# Mutating a minibinder against a PapC-like C-terminal domain

Target, from a PapC-like C-terminal domain-containing protein of the Pseudomonas syringae group: MVRFKAIVGRRVQFELVRADGSKVPLGASVEDEQGRALAVVDPGSQALVLSEQDVGSLRVRWSDQSCQAAFSLPPRDPARAYERIRVTCQ

Starting binder, 93 residues: GEEEEDEDVAPKLFIFVLEDGKIKKIPKRLKISLKKAIKKLKKLANGDIDIYDEDGYPIDEDDVLNKNYNVLIETKLKDGRTLFAYTSDDENQ

This is the structural model for those sequences.
């Protein structure tokens, strides 16, 4: 039996924190820099994203508001299945 | 008589996210015990489930059931999609 996984990027659980320390609302859309939808924010202000870049920016949108969060991932560790990264969304 | 089988772990909030290239509007959520979550995911799985700790390192199911860990569980579904289930500490909605 031959099984292939598509390896498109790195799995990252982003914890999003606004500049004033408050959470991003449940249901906010997380987008890449081109406006491509990547994930939806959960009740814990987190989003699981498959990131194709190690350094970049997320745009997070809800209602008529938005914020941006720059990120830089640590070096790849093949023993880890995902990264957990806290980023400020301002 | 009934056995005492659920003394291990209190229910946790689980968030379910499907990795299929499409964005779900709001992640599904369910408050259930870790034991029940694993049992449900095994029924959906095509073969394996993989369990990881908060740092992303794999952990054995027996270790998880004996301890109160926060986890992320990767389940390969029968249709080829991957379902992630992870615990959340946030009770506010």
């Amino acid at each position: 039996m031959v099984r292939f996984k598509a390896i498109v990027g790195r799995r990252v659980q982003f914890e999003l924190v606004r500049a004033d320390g408050s959470k991003v609302p449940l249901g906010a859309s997380v987008e890449d820099e081109q406006g491509r939808a990547l994930a939806v924010v959960d009740p814990g202000s987190q989003a699981l994203v498959l990131s194709e870049q190690d350094v970049g920016s997320l745009r997070v949108r809800w209602s008529d508001q938005s914020c941006q969060a720059a990120f830089s991932l640590p070096p790849r560790d093949p023993a880890r299945a995902y990264e957990r990264i806290r980023v400020t969304c301002q | 008589g009934e056995e005492e089988e659920d003394e291990d772990v209190a229910p946790k909030l689980f968030i379910f996210v499907l990795e299929d290239g499409k964005i779900k509007k709001i992640p599904k959520r369910l408050k259930i015990s870790l034991k029940k979550a694993i049992k449900k995911l095994k029924k959906l799985a095509n073969g394996d489930i993989d369990i990881y700790d908060e740092d992303g390192y794999p952990i054995d199911e027996d270790d998880v059931l004996n301890k109160n860990y926060n986890v992320l569980i990767e389940t390969k579904l029968k249709d080829g999609r991957t379902l992630f289930a992870y615990t959340s500490d946030d009770e506010n909605q």

The site is a strand face on the target, where hydrophobic V40 and L48 lie among polar R11, Q13 and D42, with P43 at one edge. Beside it runs the target's D77 to R84 segment, which the binder meets with residues 52 to 57. Every structure and binding change here comes from computational prediction, with nothing measured at the bench.

## The central face and neighboring loops

The first design makes P27I and E91S in the starting binder, and the pair is predicted to be beneficial. Binder P27 rests on target V40 and D42, whereas I27 has no stable contact, and S91 only grazes target K23. Elsewhere, binder K22 gains a salt bridge to target E52, though it also approaches the like-charged R36. Isoleucine suits a strand better than proline, so the benefit may be indirect. This becomes the current lead.

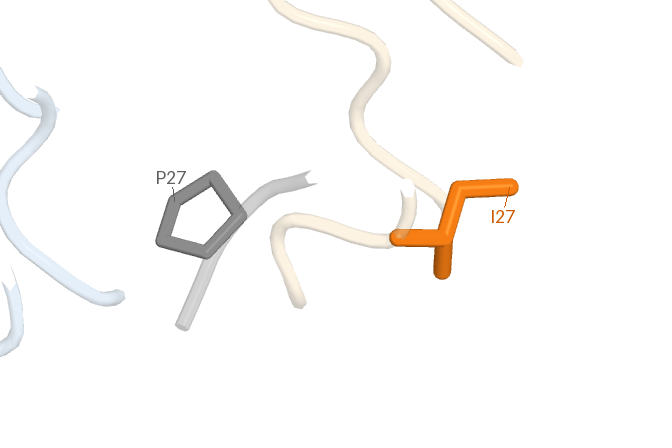
P27I, with the old binder overlaid on the new pose and no target residue near enough to draw; close-ups show old side chains in gray, new ones in orange and target residues in blue. The close-ups each come from a single predicted structure, whose polar contacts are dashed; only those that persist from model to model count as bonds in the text.

G56S with Y86R is predicted to be strongly deleterious. In the current lead, binder G56 makes a backbone hydrogen bond with target A81, while Y86 lies against target Q13 and D42 and hydrogen bonds to D42. The mutant cannot be placed with confidence. Serine may strain a loop suited to glycine, or arginine may be a poor substitute for a flat ring.

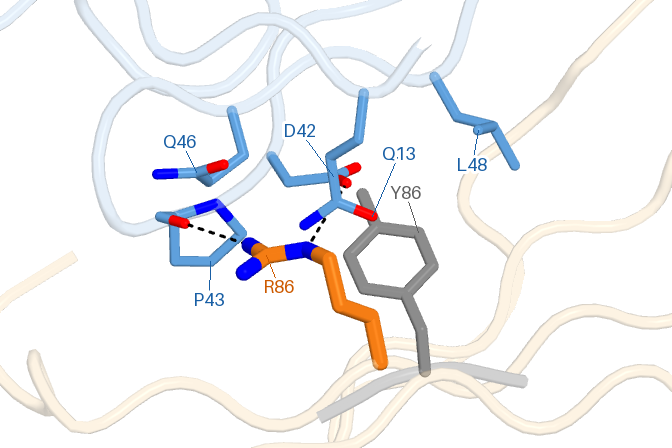
Y86R beside target Q13, D42, P43, Q46 and L48.

For D50H and E54K, the prediction is neutral, so the current lead stays. Binder position 50 has no lasting target contact with either residue. Position 54 hydrogen bonds to target R84 through the backbone both before and after, which probably explains why a charge reversal is tolerated.

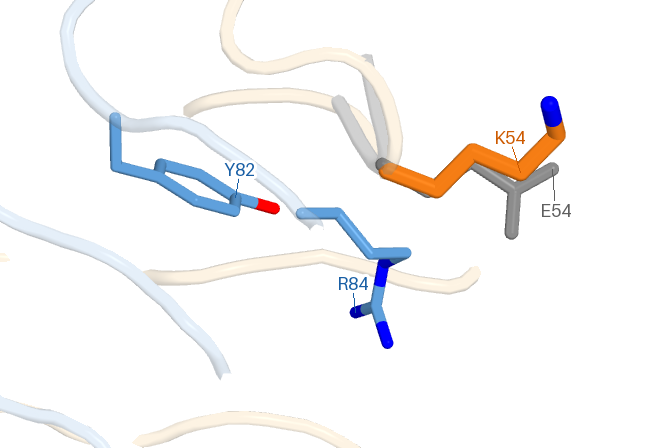
E54K with target Y82 and R84.

Next come K22M and Y86D, predicted to be highly deleterious together. No reliable pose emerges. Methionine cannot keep binder K22's salt bridge to target E52, and aspartate at 86 would replace a hydrogen bond donor with a negative charge beside target D42. Repulsion there is a plausible cause, though the mutations are not separated.

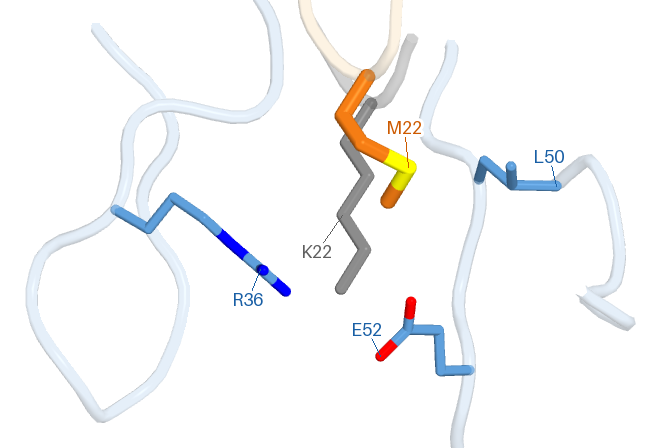
K22M near target R36, L50 and E52.

Pairing F84D with T87V is predicted to be severely deleterious. Binder F84 sits against target R11 and L48, while T87 only brushes target Q46. Aspartate might seem a good partner for arginine, but it gives up the ring that covers the leucine. That is the likelier problem, although the mutant's pose is too uncertain to inspect.

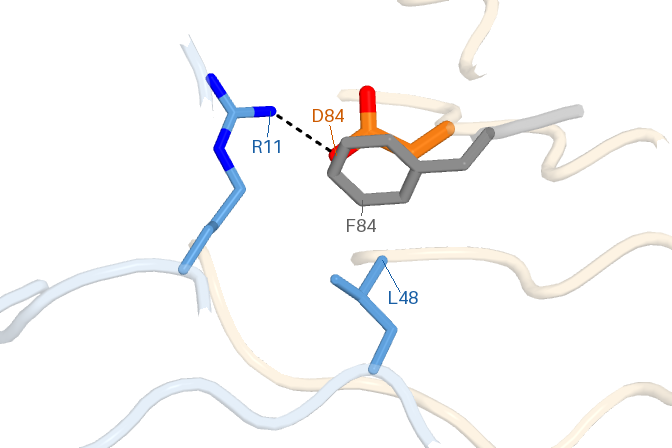
F84D with target R11 and L48.

A large deleterious effect is predicted for L72K plus F84I, and the model finds no convincing placement. Binder L72 normally contacts target L48 and Y82, so both mutations alter the cover over L48. Lysine brings charge to a hydrophobic patch, and isoleucine may lack the reach of phenylalanine.

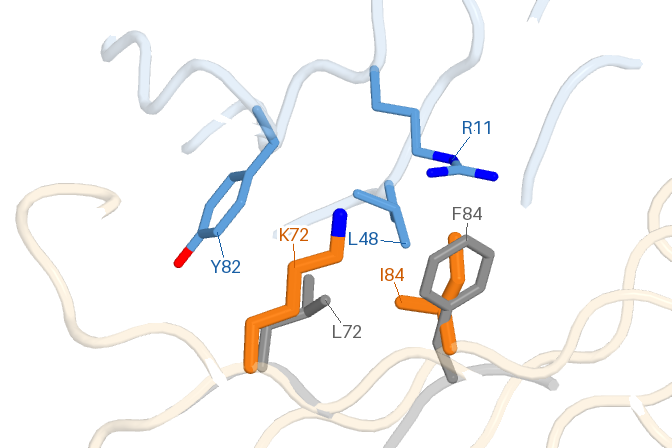
L72K and F84I, overlaid on the earlier design's pose, with target R11, L48 and Y82.

D53E and S88T together are predicted to be deleterious. Binder position 53 keeps its backbone hydrogen bond to target Y82. S88, however, hydrogen bonds to target D42 and Q46, while T88 merely skims them and G44, perhaps because its extra methyl misaligns the hydroxyl. The salt bridges from binder E19 to target R11 and from binder K22 to target E52 also disappear.

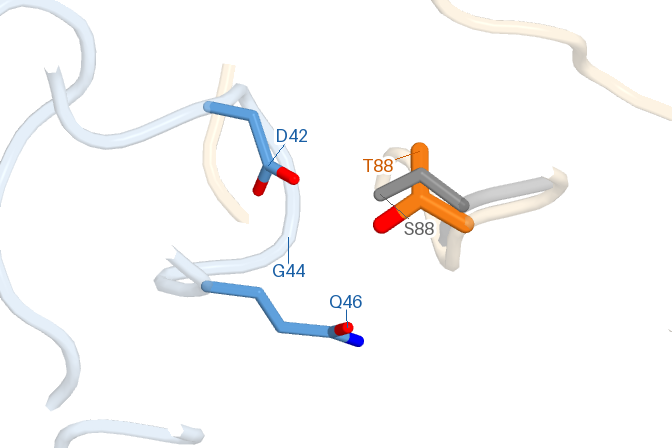
S88T among target D42, G44 and Q46.

## The P43 edge and the L38 strand

The design carrying L13V and E19D is predicted to be strongly deleterious. Each mutation shortens a binder side chain by one carbon. V13 loses the contact L13 has with target P43, and D19 loses the salt bridge to target R11, suggesting that neither reaches far enough. Binder K22 also parts from target E52.

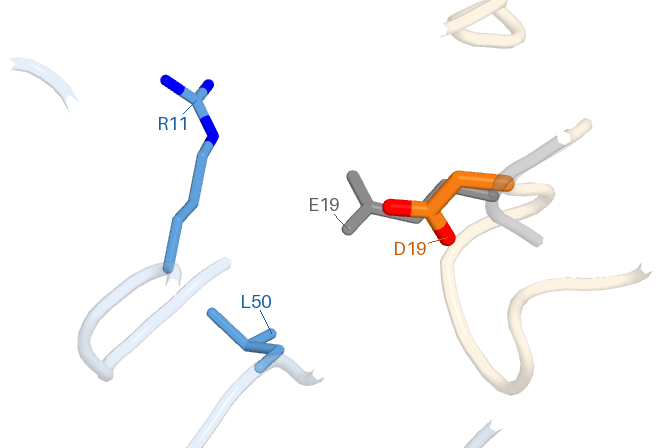
E19D with target R11 and L50.

Combining K24L with R29T is predicted to be beneficial. Binder position 24 keeps its backbone hydrogen bond with target L38 and its contact with L48, and the leucine also reaches target L50. A nonpolar side chain seems a better match than lysine for these leucines. T29 gives up R29's contact with target P43, so the contacts point toward K24L without isolating it. Both mutations enter the current lead.

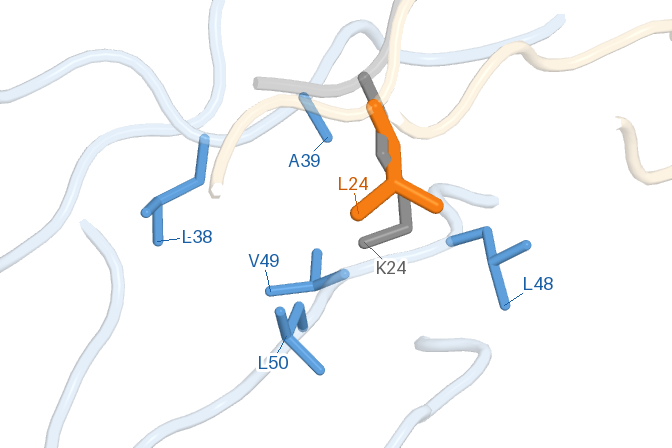
K24L against target L38, A39, L48, V49 and L50.

L24A with Y57L is predicted to be deleterious. Binder A24 retains the backbone bond but no longer touches target L48 or L50. Binder L57 still lies on target A79 and R80, but has no hydroxyl to bond with D77. Either loss could matter, as could the disappearance of the salt bridge between binder E74 and target R11.

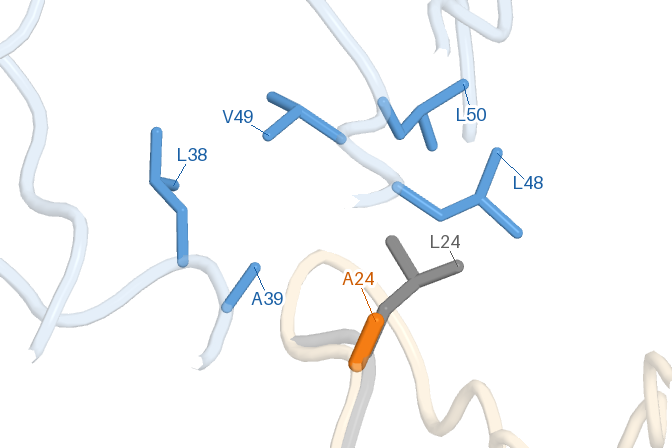
L24A with target L38, A39, L48, V49 and L50.

With L13W and I15V, the change is predicted to be beneficial. Binder W13 spreads over target P43 and G44, while the smaller V15 leaves P43 and stays on D42. The pose moves: binder V17 meets target L48, I23 meets target V40, and G21 forms a backbone hydrogen bond with V40.

Tryptophan's broad ring suits the flat surface of a proline and glycine, and valine may make room for it. The salt bridges from binder E19 and K22 are lost, so they appear dispensable in this arrangement. This design is now the current lead.

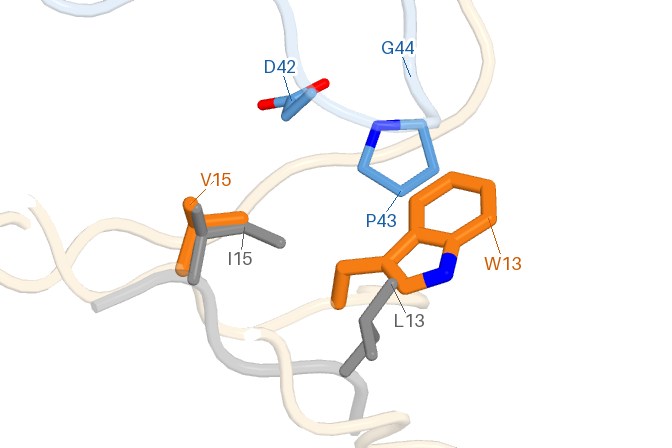
L13W and I15V at target D42, P43 and G44.

## Around Q13, D42 and L48

E19K plus T87A is predicted to be highly deleterious. Binder E19 now only grazes target R11, and K19 makes no stable contact, possibly because of charge repulsion. A87 loses T87's backbone hydrogen bond to target Q13. Alanine could still make that bond, so the cause may be threonine's greater preference for strands. Binder W13 also slips off target G44, and V17 off target L48.

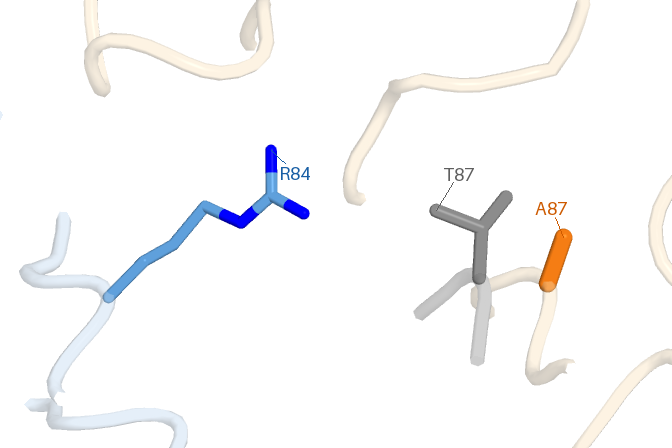
T87A, with target R84 drawn.

The prediction for W13S with S91D is deleterious. Binder S13 loses the contacts with target P43 and G44, and D91 leaves target E15, where S91 rests and another acid would likely be repelled. The pose shifts, restoring the E19 and K22 salt bridges but losing the contacts made by binder V17, G21 and I23. This suggests that a large side chain at 13 helps maintain the current lead's placement.

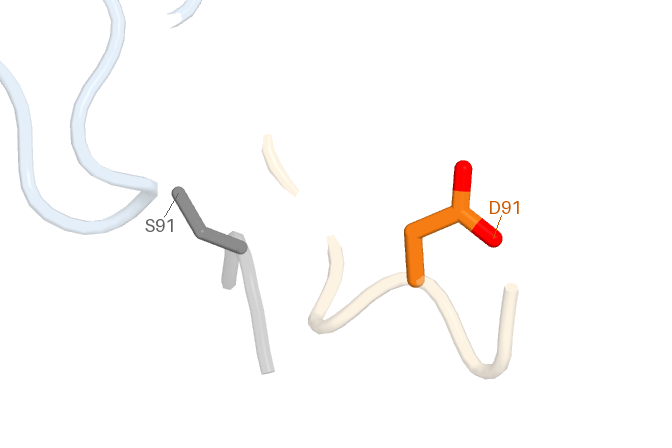
S91D, with the old binder overlaid on the new pose and no target residue near enough to draw.

Y86F, also paired with S91D, is predicted to be severely deleterious. Binder F86 still covers target Q13, D42 and L48 but cannot hydrogen bond to D42, and D91 again leaves target E15. The binder moves, breaking G21's backbone bond with target V40. Since the previous design shares S91D and suffers less, the missing hydroxyl is a reasonable suspect.

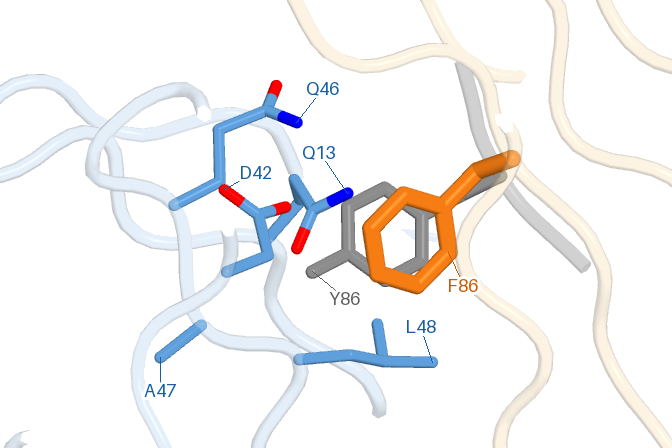
Y86F with target Q13, D42, Q46, A47 and L48.

Making W13F and F84R is predicted to be strongly deleterious. Binder F13 holds neither target P43 nor G44, so an aromatic ring alone may not suffice. Binder R84 loses the contact with target L48 and puts a positive charge next to target R11. The pose shifts, and the contacts with target V40 through binder G21 and I23 are lost.

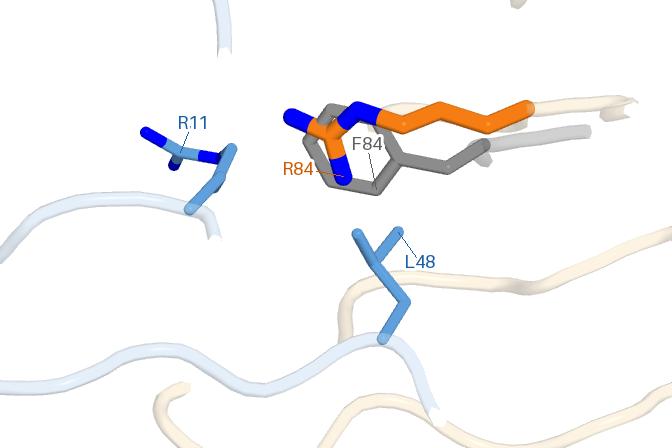
F84R beside target R11 and L48.

For G21P and L72I, the predicted effect is large and deleterious. Proline has no backbone NH and little flexibility, either of which could explain why binder position 21 loses its bond with target V40. Binder I72 keeps target Y82 but not L48, perhaps because it branches closer to the backbone. In the altered pose, binder W13 leaves target P43 and G44.

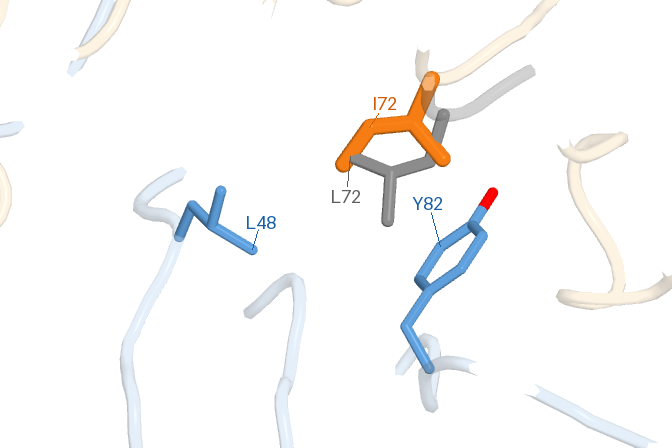
L72I with target L48 and Y82.

F84Y together with Y86N is predicted to be deleterious. Binder Y84 keeps its packing on target R11 and L48 and adds a hydrogen bond to R11. Binder N86 preserves the hydrogen bond to target D42 but loses the ring's packing on Q13, D42 and L48. The penalty is milder than in the other designs that mutate 86, consistent with that bond mattering, though their partner mutations differ.

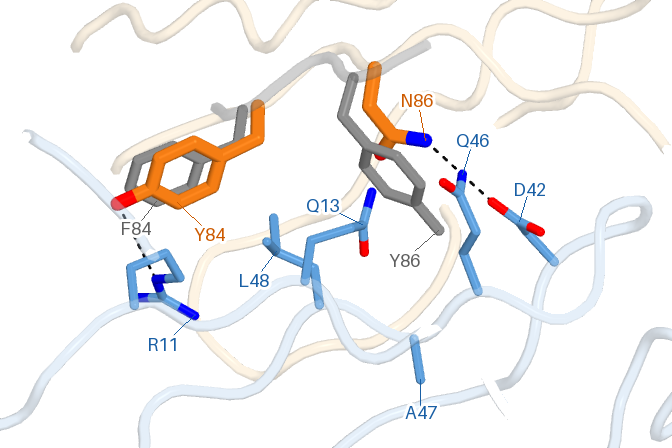
Y86N and F84Y with target R11, Q13, D42, Q46, A47 and L48.

## What this target wants from a binder

The best design overall is the current lead, carrying L13W, I15V, K24L, P27I, R29T and E91S. Its interface is modelled with confidence, and it is predicted to bind far better than the start.

Final binder: GEEEEDEDVAPKWFVFVLEDGKILKIIKTLKISLKKAIKKLKKLANGDIDIYDEDGYPIDEDDVLNKNYNVLIETKLKDGRTLFAYTSDDSNQ

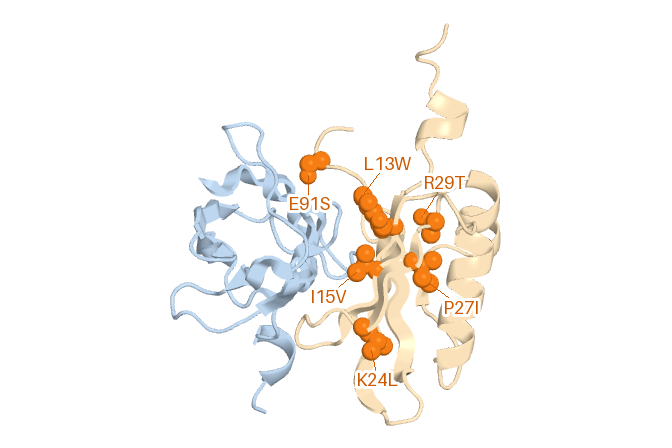
The final complex, with the target in pale blue, the binder in pale orange and side chains that differ from the start as orange spheres.

Because the mutations come in pairs, preferences at single positions are inferences. At the center, the predictions favor hydrophobic cover for target L48 from binder V17, L72, F84 and Y86. Leucine suits 72, an aromatic ring suits 84, and tyrosine at 86 supplies both packing and a hydrogen bond to target D42. A small serine at 88 bonds to the same aspartate.

At the edge, they favor binder W13 over target P43 and G44, with V15 alongside and G21 and I23 against target V40. Leucine at 24 looks useful in the earlier pose, but is not among the final pose's contacts. The target's 77 to 84 segment is held largely by backbone bonds from binder D53, D55 and G56, with Y57 bonding to target D77.

The predictions argue against charge at binder positions 72, 84 and 86, smaller residues at 13, proline at 21 and an acid at 91 beside target E15. On this surface, well-fitted packing and hydrogen bonds appear to count for more than the salt bridges from binder E19 and K22.